The target was a dinitrogenase iron-molybdenum cofactor biosynthesis protein from Bacteroidota, and the site lay across its helices and neighbouring loops.

Target sequence: MKIAITSLENNKASKMDPRFGRGAFFAVYDSESKEFNFYENEAKDASGGAGPKAAEQVVNLGVNKLLSSDFGPKAKAALESMGIEMLLFSDNEKTVEEILLENL

Starting minibinder, 83 residues: SLPTFVSSLVFRDKNGKEVFFVLLMLKSKEEAEKVLSELKKEGKDPNDIEADSLEEAKAIAEKIVAAAAPGSKAMVFPDDDDQ

A model of the two together, with the target as the first chain:
Amino acid sequence: MKIAITSLENNKASKMDPRFGRGAFFAVYDSESKEFNFYENEAKDASGGAGPKAAEQVVNLGVNKLLSSDFGPKAKAALESMGIEMLLFSDNEKTVEEILLENL
Amino acid sequence: SLPTFVSSLVFRDKNGKEVFFVLLMLKSKEEAEKVLSELKKEGKDPNDIEADSLEEAKAIAEKIVAAAAPGSKAMVFPDDDDQ
Repeated sequence: MKIAITSLENNKASKMDPRFGRGAFFAVYDSESKEFNFYENEAKDASGGAGPKAAEQVVNLGVNKLLSSDFGPKAKAALESMGIEMLLFSDNEKTVEEILLENL
Repeated sequence: SLPTFVSSLVFRDKNGKEVFFVLLMLKSKEEAEKVLSELKKEGKDPNDIEADSLEEAKAIAEKIVAAAAPGSKAMVFPDDDDQ
């Protein structure tokens, strides 16, 4: 199972990024390998449609569950149609490592 | 949820402005490669397909999905905001 969150930095000590479509990185934890991987969000600099474009990247990383403080309606529609579980989550003190492990 | 591979198409007007973004939900990476290969054979760049209307973009997307494996889908997004 893979669980993801948007991350301000490309390391597990980072805080979450409150943006989904324009967030800096995706932090991905794989519960089978017990590894964290980080991917630059390709949509962050898009001219438009960042939400659906970010959703495309997330699904192709094999993510099953996705945490963010906000999902726009287009991002939500795309993620729902792709069968990705969305969890609204906001925190400014925990690391992405802590958040991902706590929400498995 | 069923394994799906998602690919995308970008539709632009005659001035090169992005007007629609399309997500293709396909059955496999191999199916997605086939779709992109067929577009290129028709002289189309998946990141630069000309369309002047939503109806035209939907018709192109539907034709692609109809030629793809059963259960394939498309979603069309107008270029109006980030959300």

On the target, one helical stretch presented Pro52, Lys53, Glu56, Val59 and Asn60, and another Lys74, Ala77, Ala78, Ser81 and Met82. The binder met them with three strands and an acidic tail, which also reached target Arg22. All structures and binding outcomes here came from computation, and none was measured. Each trial mutated the baseline, meaning the best binder so far.

## Trial 1: F77V and D81E

Binder Phe77, on strand 3, rested against target Pro52 and Lys74, while tail residue Asp81 bonded to the Gly49 backbone and paired with Lys74. Once F77V and D81E were introduced, the predicted interaction weakened sharply. No reliable pose emerged. Valine may have been too short to replace the ring, though either mutation could have been responsible.

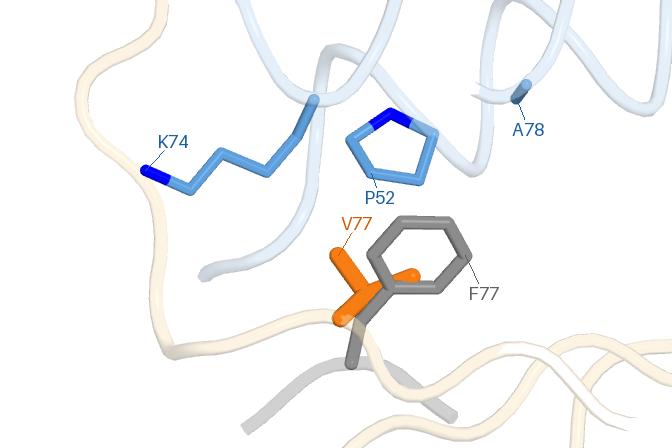
F77V near target Pro52, Lys74 and Ala78, with the old side chain gray, the new one orange and target residues blue. Here and below, any dashes link polar atoms that lie close in one sampled model; some don't hold up in repeat predictions, and the text doesn't count them.

## Trial 2: V6H and F21Q

Binder Val6, on strand 1, touched target Glu56, Val59 and Met82, and Phe21, on strand 2, covered Pro52 and Lys53. With V6H and F21Q engineered in, the target was predicted to find the binder a much looser partner. The complex could not be modelled confidently, but polar replacements plausibly suited these hydrocarbon contacts poorly.

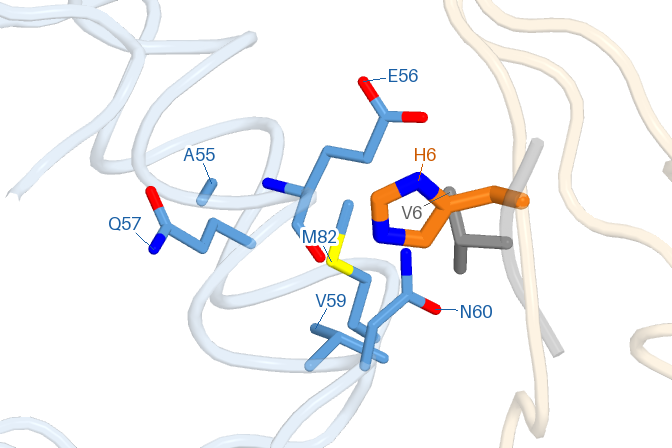
V6H beside target Glu56, Val59, Asn60 and Met82.

## Trial 3: V19P and Q83N

Binder Val19, on strand 2, had no consistent target contact, while terminal Gln83 touched target Gly72 and made backbone hydrogen bonds with Lys74 and Ala75. Computed against the baseline, V19P with Q83N was negative for binding. The variant's placement was uncertain. Proline lacks a backbone amide hydrogen and may have disturbed the sheet.

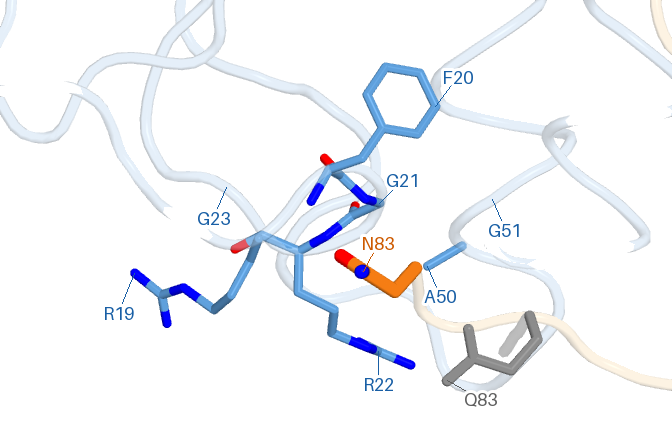
Q83N near target Phe20, Gly21 and Arg22, with the variant laid onto the earlier pose.

## Trial 4: M75N and D80E

Binder Met75, on strand 3, lay across target Ala77, Ala78 and Ser81, and Asp80, in the tail, grazed Lys74. For the M75N and D80E variant, expected binding was far weaker than the baseline's. No dependable pose showed why, but short, polar asparagine seemed a poor cover for the alanines.

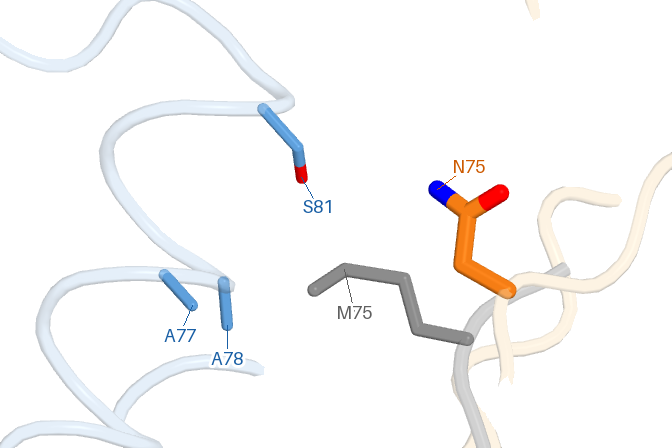
M75N opposite target Ala77, Ala78 and Ser81.

## Trial 5: V6L and Q83N

Consider V6L and Q83N, replacing the valine against target Glu56, Val59 and Met82 and the glutamine beside Gly72. Together they greatly helped predicted binding, and the variant became the baseline.

Binder Leu6 kept valine's partners and its backbone hydrogen bond to target Asn60, perhaps filling the space better. Binder Asn83 touched target Phe20, hydrogen-bonded to the backbones of Phe20, Gly21 and Asp70, and paired its own backbone with Gly72. Binder Leu23 lost target Met82. Neither mutation could be credited alone, and Q83N had already appeared in a losing pair.

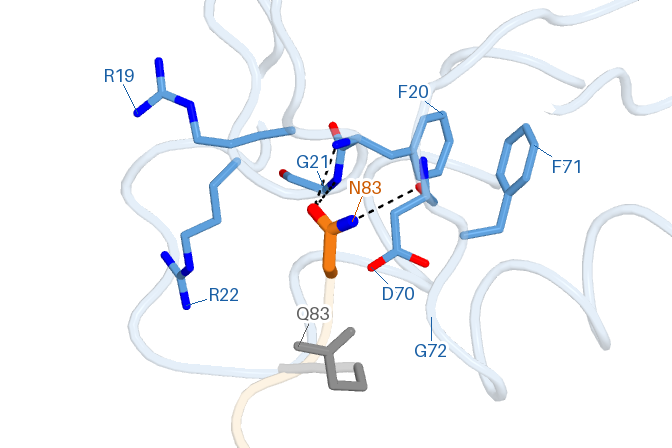
Q83N among target Phe20, Gly21, Asp70 and Gly72, with the old binder laid onto the new pose.

## Trial 6: M75L and F77D

Binder Met75 now covered target Ala77 and Ala78, and Phe77 still spanned Pro52 and Lys74. Once M75L and F77D were introduced, the modelled interaction weakened greatly. Leu75 retained only target Ala78. Asp77 formed a salt bridge with target Lys74 but left Pro52, while binder Pro78 and Asp80 lost their bonds to that lysine. The new charge pair apparently could not repay those losses.

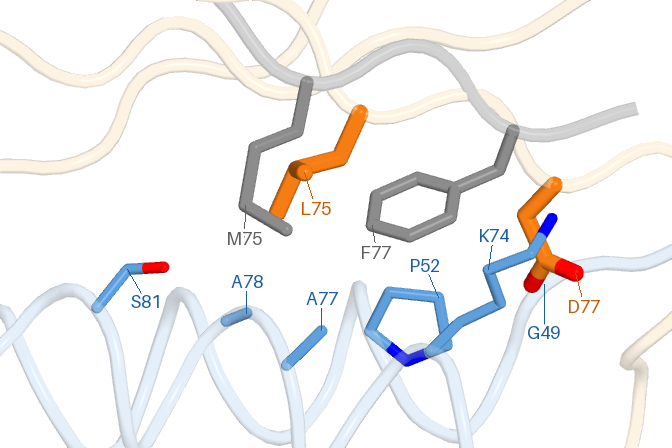
M75L and F77D facing target Pro52, Lys74, Ala77 and Ala78.

## Trial 7: L23E and M75F

Binder Leu23, on strand 2, leaned on target Pro52, and Met75 on Ala77 and Ala78. Engineering in L23E and M75F made the binder a far looser partner in the prediction, with no trustworthy pose. Burying a charge beside proline could have been costly, as could fitting a rigid ring against the helix.

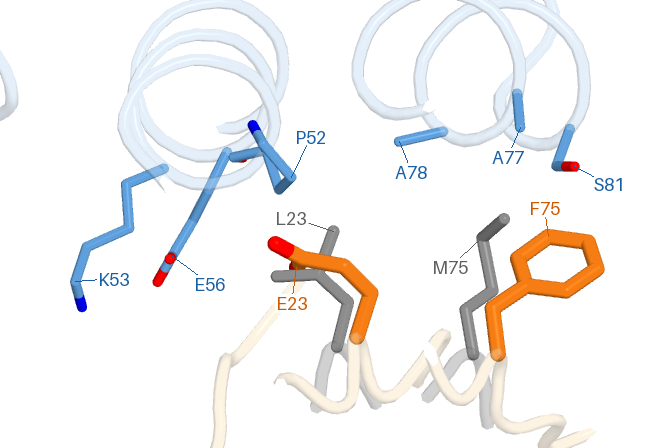
L23E and M75F near target Pro52, Glu56, Ala77 and Ala78.

## Trial 8: L6N and P78I

Binder Leu6 nestled against target Glu56, Val59 and Met82, while the backbone of Pro78, on strand 3, bonded to Lys74. The computed outcome for L6N with P78I was strongly negative for binding. Asn6 kept only target Met82, and Ile78 merely brushed Lys74. Binder Pro3, Phe5 and Ser8 also lost contacts, suggesting that a nonpolar residue 6 helped seat the whole first strand.

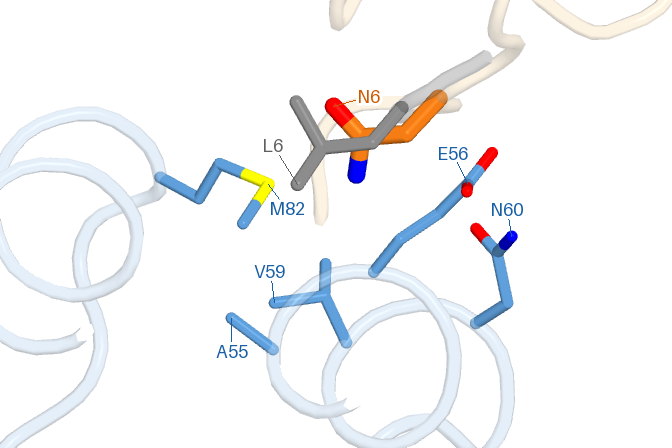
L6N beside target Glu56, Val59, Asn60 and Met82.

## Trial 9: L23Y and D82E

Take L23Y and D82E, where the leucine touched target Pro52 and the tail aspartate touched Lys74. The pair badly hurt predicted binding. Tyr23 hydrogen-bonded to the target's Pro52 backbone and reached Lys74 and Ala78, while Glu82 had no lasting partner. Binder Phe77 shifted from target Pro52 to Ala77, and Pro78 lost its bond to Lys74. Tyrosine may have gained contacts by displacing its neighbours.

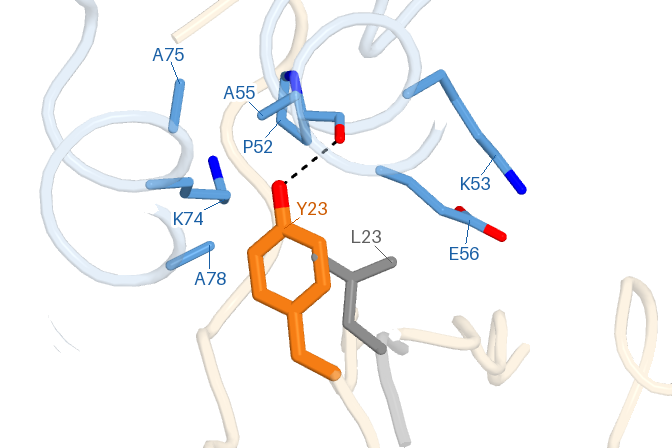
L23Y among target Pro52, Lys74 and Ala78.

## Trial 10: F5L and F77M

Binder Phe5, on strand 1, lay against target Asn60, and Phe77 against Pro52 and Lys74. The F5L and F77M variant was expected to bind much more weakly than the baseline. Met77 kept the ring's partners, but Leu5 only skimmed target Met82. Binder Ser8 lost its backbone bond to target Glu56, and Met25 lost Ser81, so the sheet may have sat less snugly.

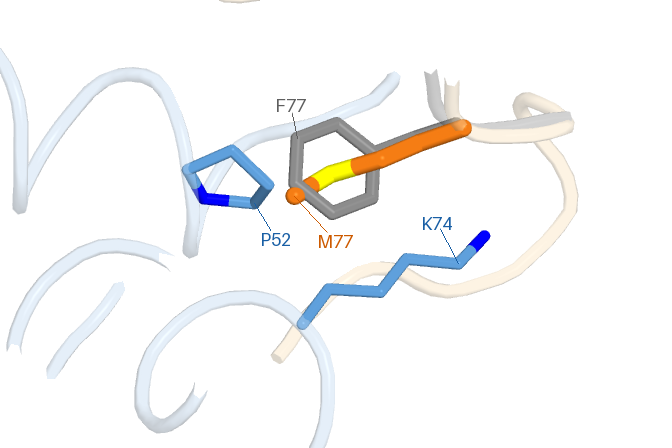
F77M against target Pro52 and Lys74.

## Trial 11: D80T and D82F

Binder Asp80 formed a salt bridge with target Lys74, which Asp82 also touched. Once D80T and D82F were introduced, the predicted interaction weakened severely. Both new residues made only glancing contacts, and binder Pro78 lost its hydrogen bond to the lysine. Removing negative charge probably loosened the tail from this basic patch.

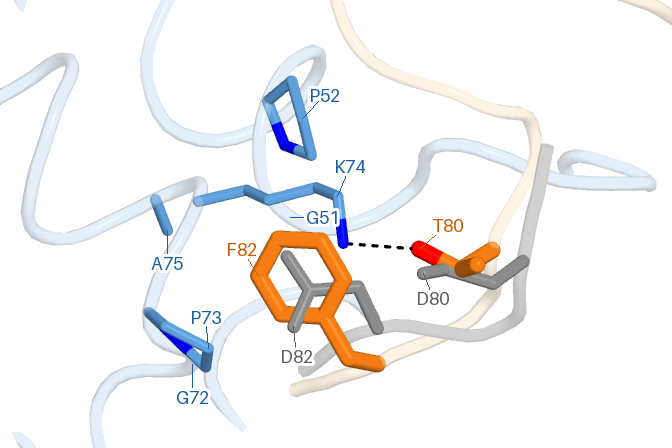
D80T and D82F near target Gly51, Pro52 and Lys74.

## Trial 12: M75E and N83T

Binder Met75 covered target Ala77 and Ala78, while Asn83 bonded to the backbones of Phe20, Gly21, Asp70 and Gly72. With M75E and N83T built in, the target was predicted to find a much looser partner. Glu75 traded alanine packing for a hydrogen bond to target Ser81. Thr83 reverted to the original glutamine's contacts, and binder Pro78 lost its bond to target Lys74. Lost nonpolar cover and lost side-chain hydrogen bonds may both have mattered.

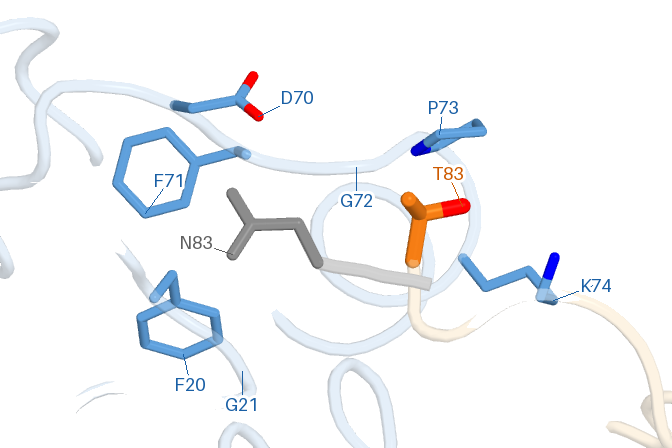
N83T near target Phe20, Asp70, Gly72 and Lys74.

## Trial 13: M25S and D82K

Binder Met25, on strand 2, contacted target Ser81 and Met82, and Asp82 adjoined Lys74. Computed against the baseline, M25S with D82K was heavily negative for binding. Ser25 scarcely reached target Met82, and Lys82 found no stable contact. Serine was probably too small, and lysine may have been repelled by the target's nearby positive charges.

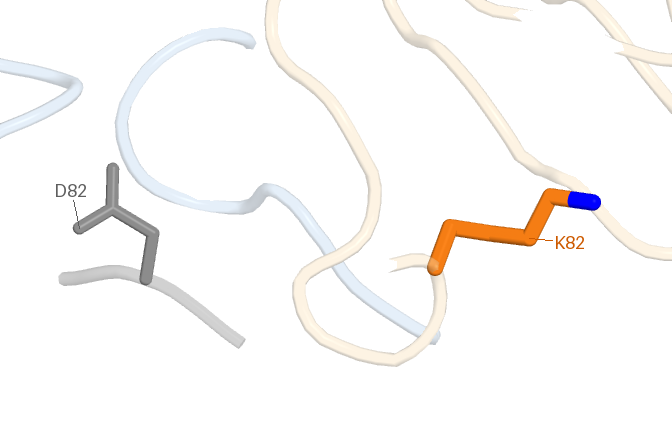
D82K, with the old binder laid onto the new pose and no target residue close enough to draw.

## Trial 14: L6Y and L23Y

Now consider L6Y and L23Y. The first leucine met target Glu56, Val59 and Met82, and the second met Pro52. These mutations greatly hurt modelled binding and left no convincing pose. The tyrosines may have been too bulky to fit between sheet and helices.

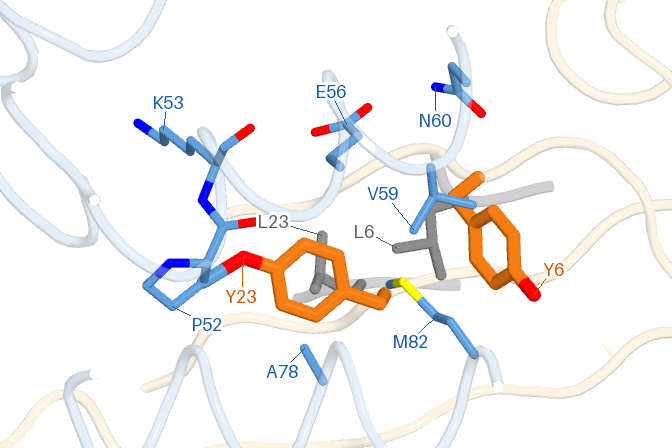
L6Y and L23Y facing target Pro52, Glu56, Val59 and Met82.

## Trial 15: F5H and D79L

Binder Phe5 rested on target Asn60, while Asp79, in the tail, had no regular partner. For the F5H and D79L variant, expected binding was stronger than the baseline's, and both mutations were carried forward.

His5 kept the packing on target Asn60 and added a hydrogen bond to it. Leu79 just brushed target Gly48 and Gly49, and binder Leu23 lost Pro52. A polar ring plausibly suited the asparagine's amide, although histidine's contribution was not isolated.

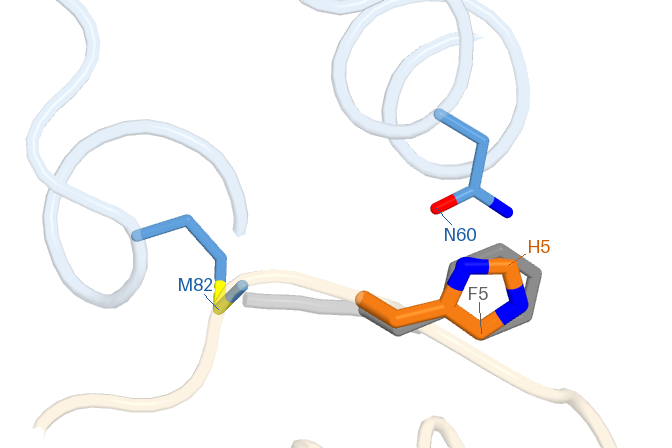
F5H beside target Asn60 and Met82.

## Trial 16: E18K and F21I

Binder Glu18, in a loop, made a salt bridge with target Lys53, and Phe21 covered Pro52 and Lys53. Once E18K and F21I were introduced, the predicted interaction strengthened, giving a new baseline.

Lys18 had no steady partner, while Ile21 kept the ring's contacts. Binder Leu23 moved from target Glu56 to Pro52, Met75 moved from Ala77 to Ser81, and Phe77 gained Ala77. Smaller, strand-favoring isoleucine may have let the sheet settle, but the contacts did not clearly explain the gain.

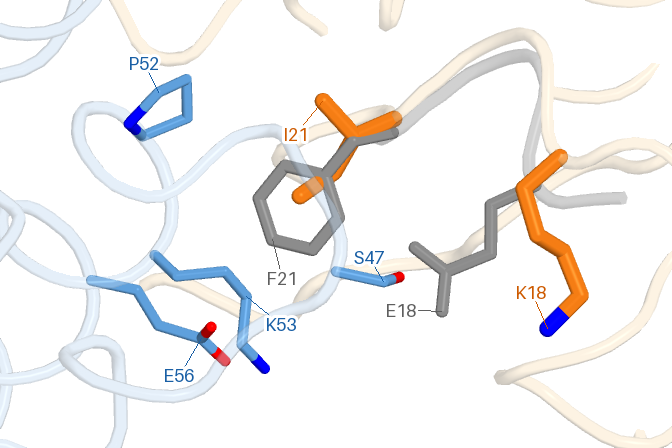
E18K and F21I near target Ser47, Pro52, Lys53 and Glu56.

## Trial 17: L6Q and S8R

Binder Leu6 sat against target Glu56, Val59 and Met82, and its strand neighbour Ser8 bonded to Glu56 through both backbone and side chain. Engineering in L6Q and S8R gave a far looser predicted partner that could not be placed reliably. Glutamine probably spoiled nonpolar packing, and arginine, despite its complementary charge, may not have fitted serine's space.

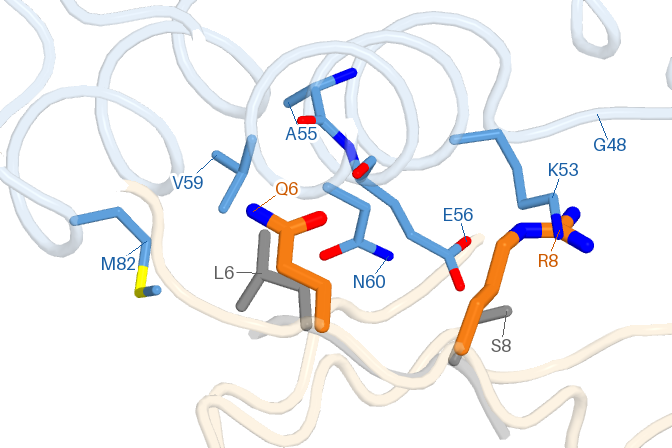
L6Q and S8R near target Glu56, Val59 and Met82, with the variant laid onto the earlier pose.

## Trial 18: H5R and D82T

Binder His5 hydrogen-bonded to target Asn60. Binder Asp82 by now formed a salt bridge with target Arg22, touched Ala50 and bonded to the Gly51 backbone. The computed outcome for H5R with D82T was negative for binding. Arg5 still touched target Asn60 without the hydrogen bond, Thr82 disengaged, and binder Asp81 lost its salt bridge to target Lys74. The missing polar links were a likely cause.

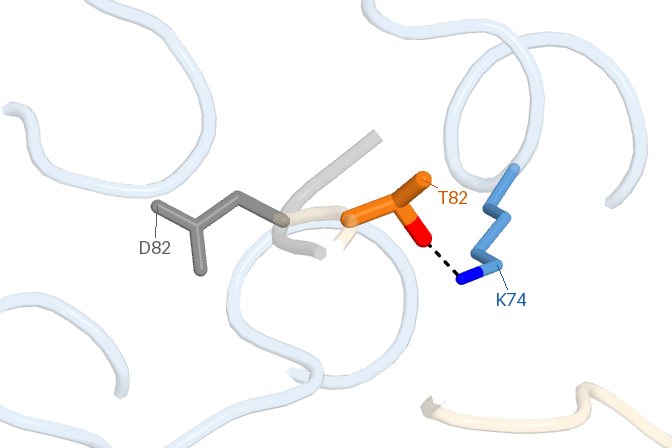
D82T near target Lys74, with the old binder laid onto the new pose.

## Trial 19: M25F and F77E

Take M25F and F77E, where methionine met target Ser81 and Met82, and phenylalanine met Pro52, Lys74 and Ala77. The pair hurt predicted binding severely. Phe25 added target Ala78, but Glu77 kept only Lys74. Binder Leu6, Ile21 and Met75 lost target Met82, Lys53 and Ala78, respectively. Scattered new contacts apparently could not offset the disrupted packing.

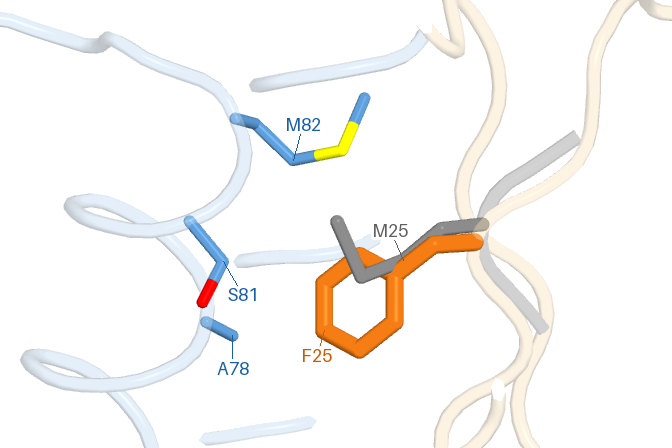
M25F against target Ala78, Ser81 and Met82.

## What the predictions favored

The best design came from trial 16. It carried F5H, V6L, E18K, F21I, D79L and Q83N, had a confidently modelled interface, and was predicted to bind far better than the start.

Final sequence: SLPTHLSSLVFRDKNGKKVFIVLLMLKSKEEAEKVLSELKKEGKDPNDIEADSLEEAKAIAEKIVAAAAPGSKAMVFPLDDDN

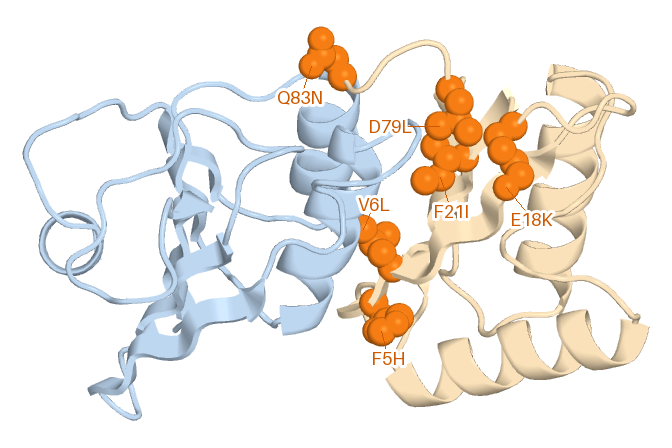
The final complex, with the target pale blue, the binder pale orange and side chains that differ from the start as orange spheres.

Because mutations came in pairs, preferences at single positions remained inferences. The predictions favored a closely fitted nonpolar face on the binder: Leu6 against target Val59 and Met82, Ile21 and Leu23 against Pro52, Met25 and Met75 around Ser81, and aromatic Phe77 across Pro52 and Lys74.

Around that face they favored hydrogen bonds from binder His5 to target Asn60 and from Ser8 to Glu56. In the tail they favored aspartates at 80 to 82, facing target Lys74 and Arg22, followed by Asn83, whose partners varied between models. The salt bridge to target Lys53 appeared dispensable.

The predictions argued against polar or charged residues in the nonpolar face, larger rings at binder positions 6, 23, 25 and 75, proline at 19, and replacing the aspartates at 80 to 82.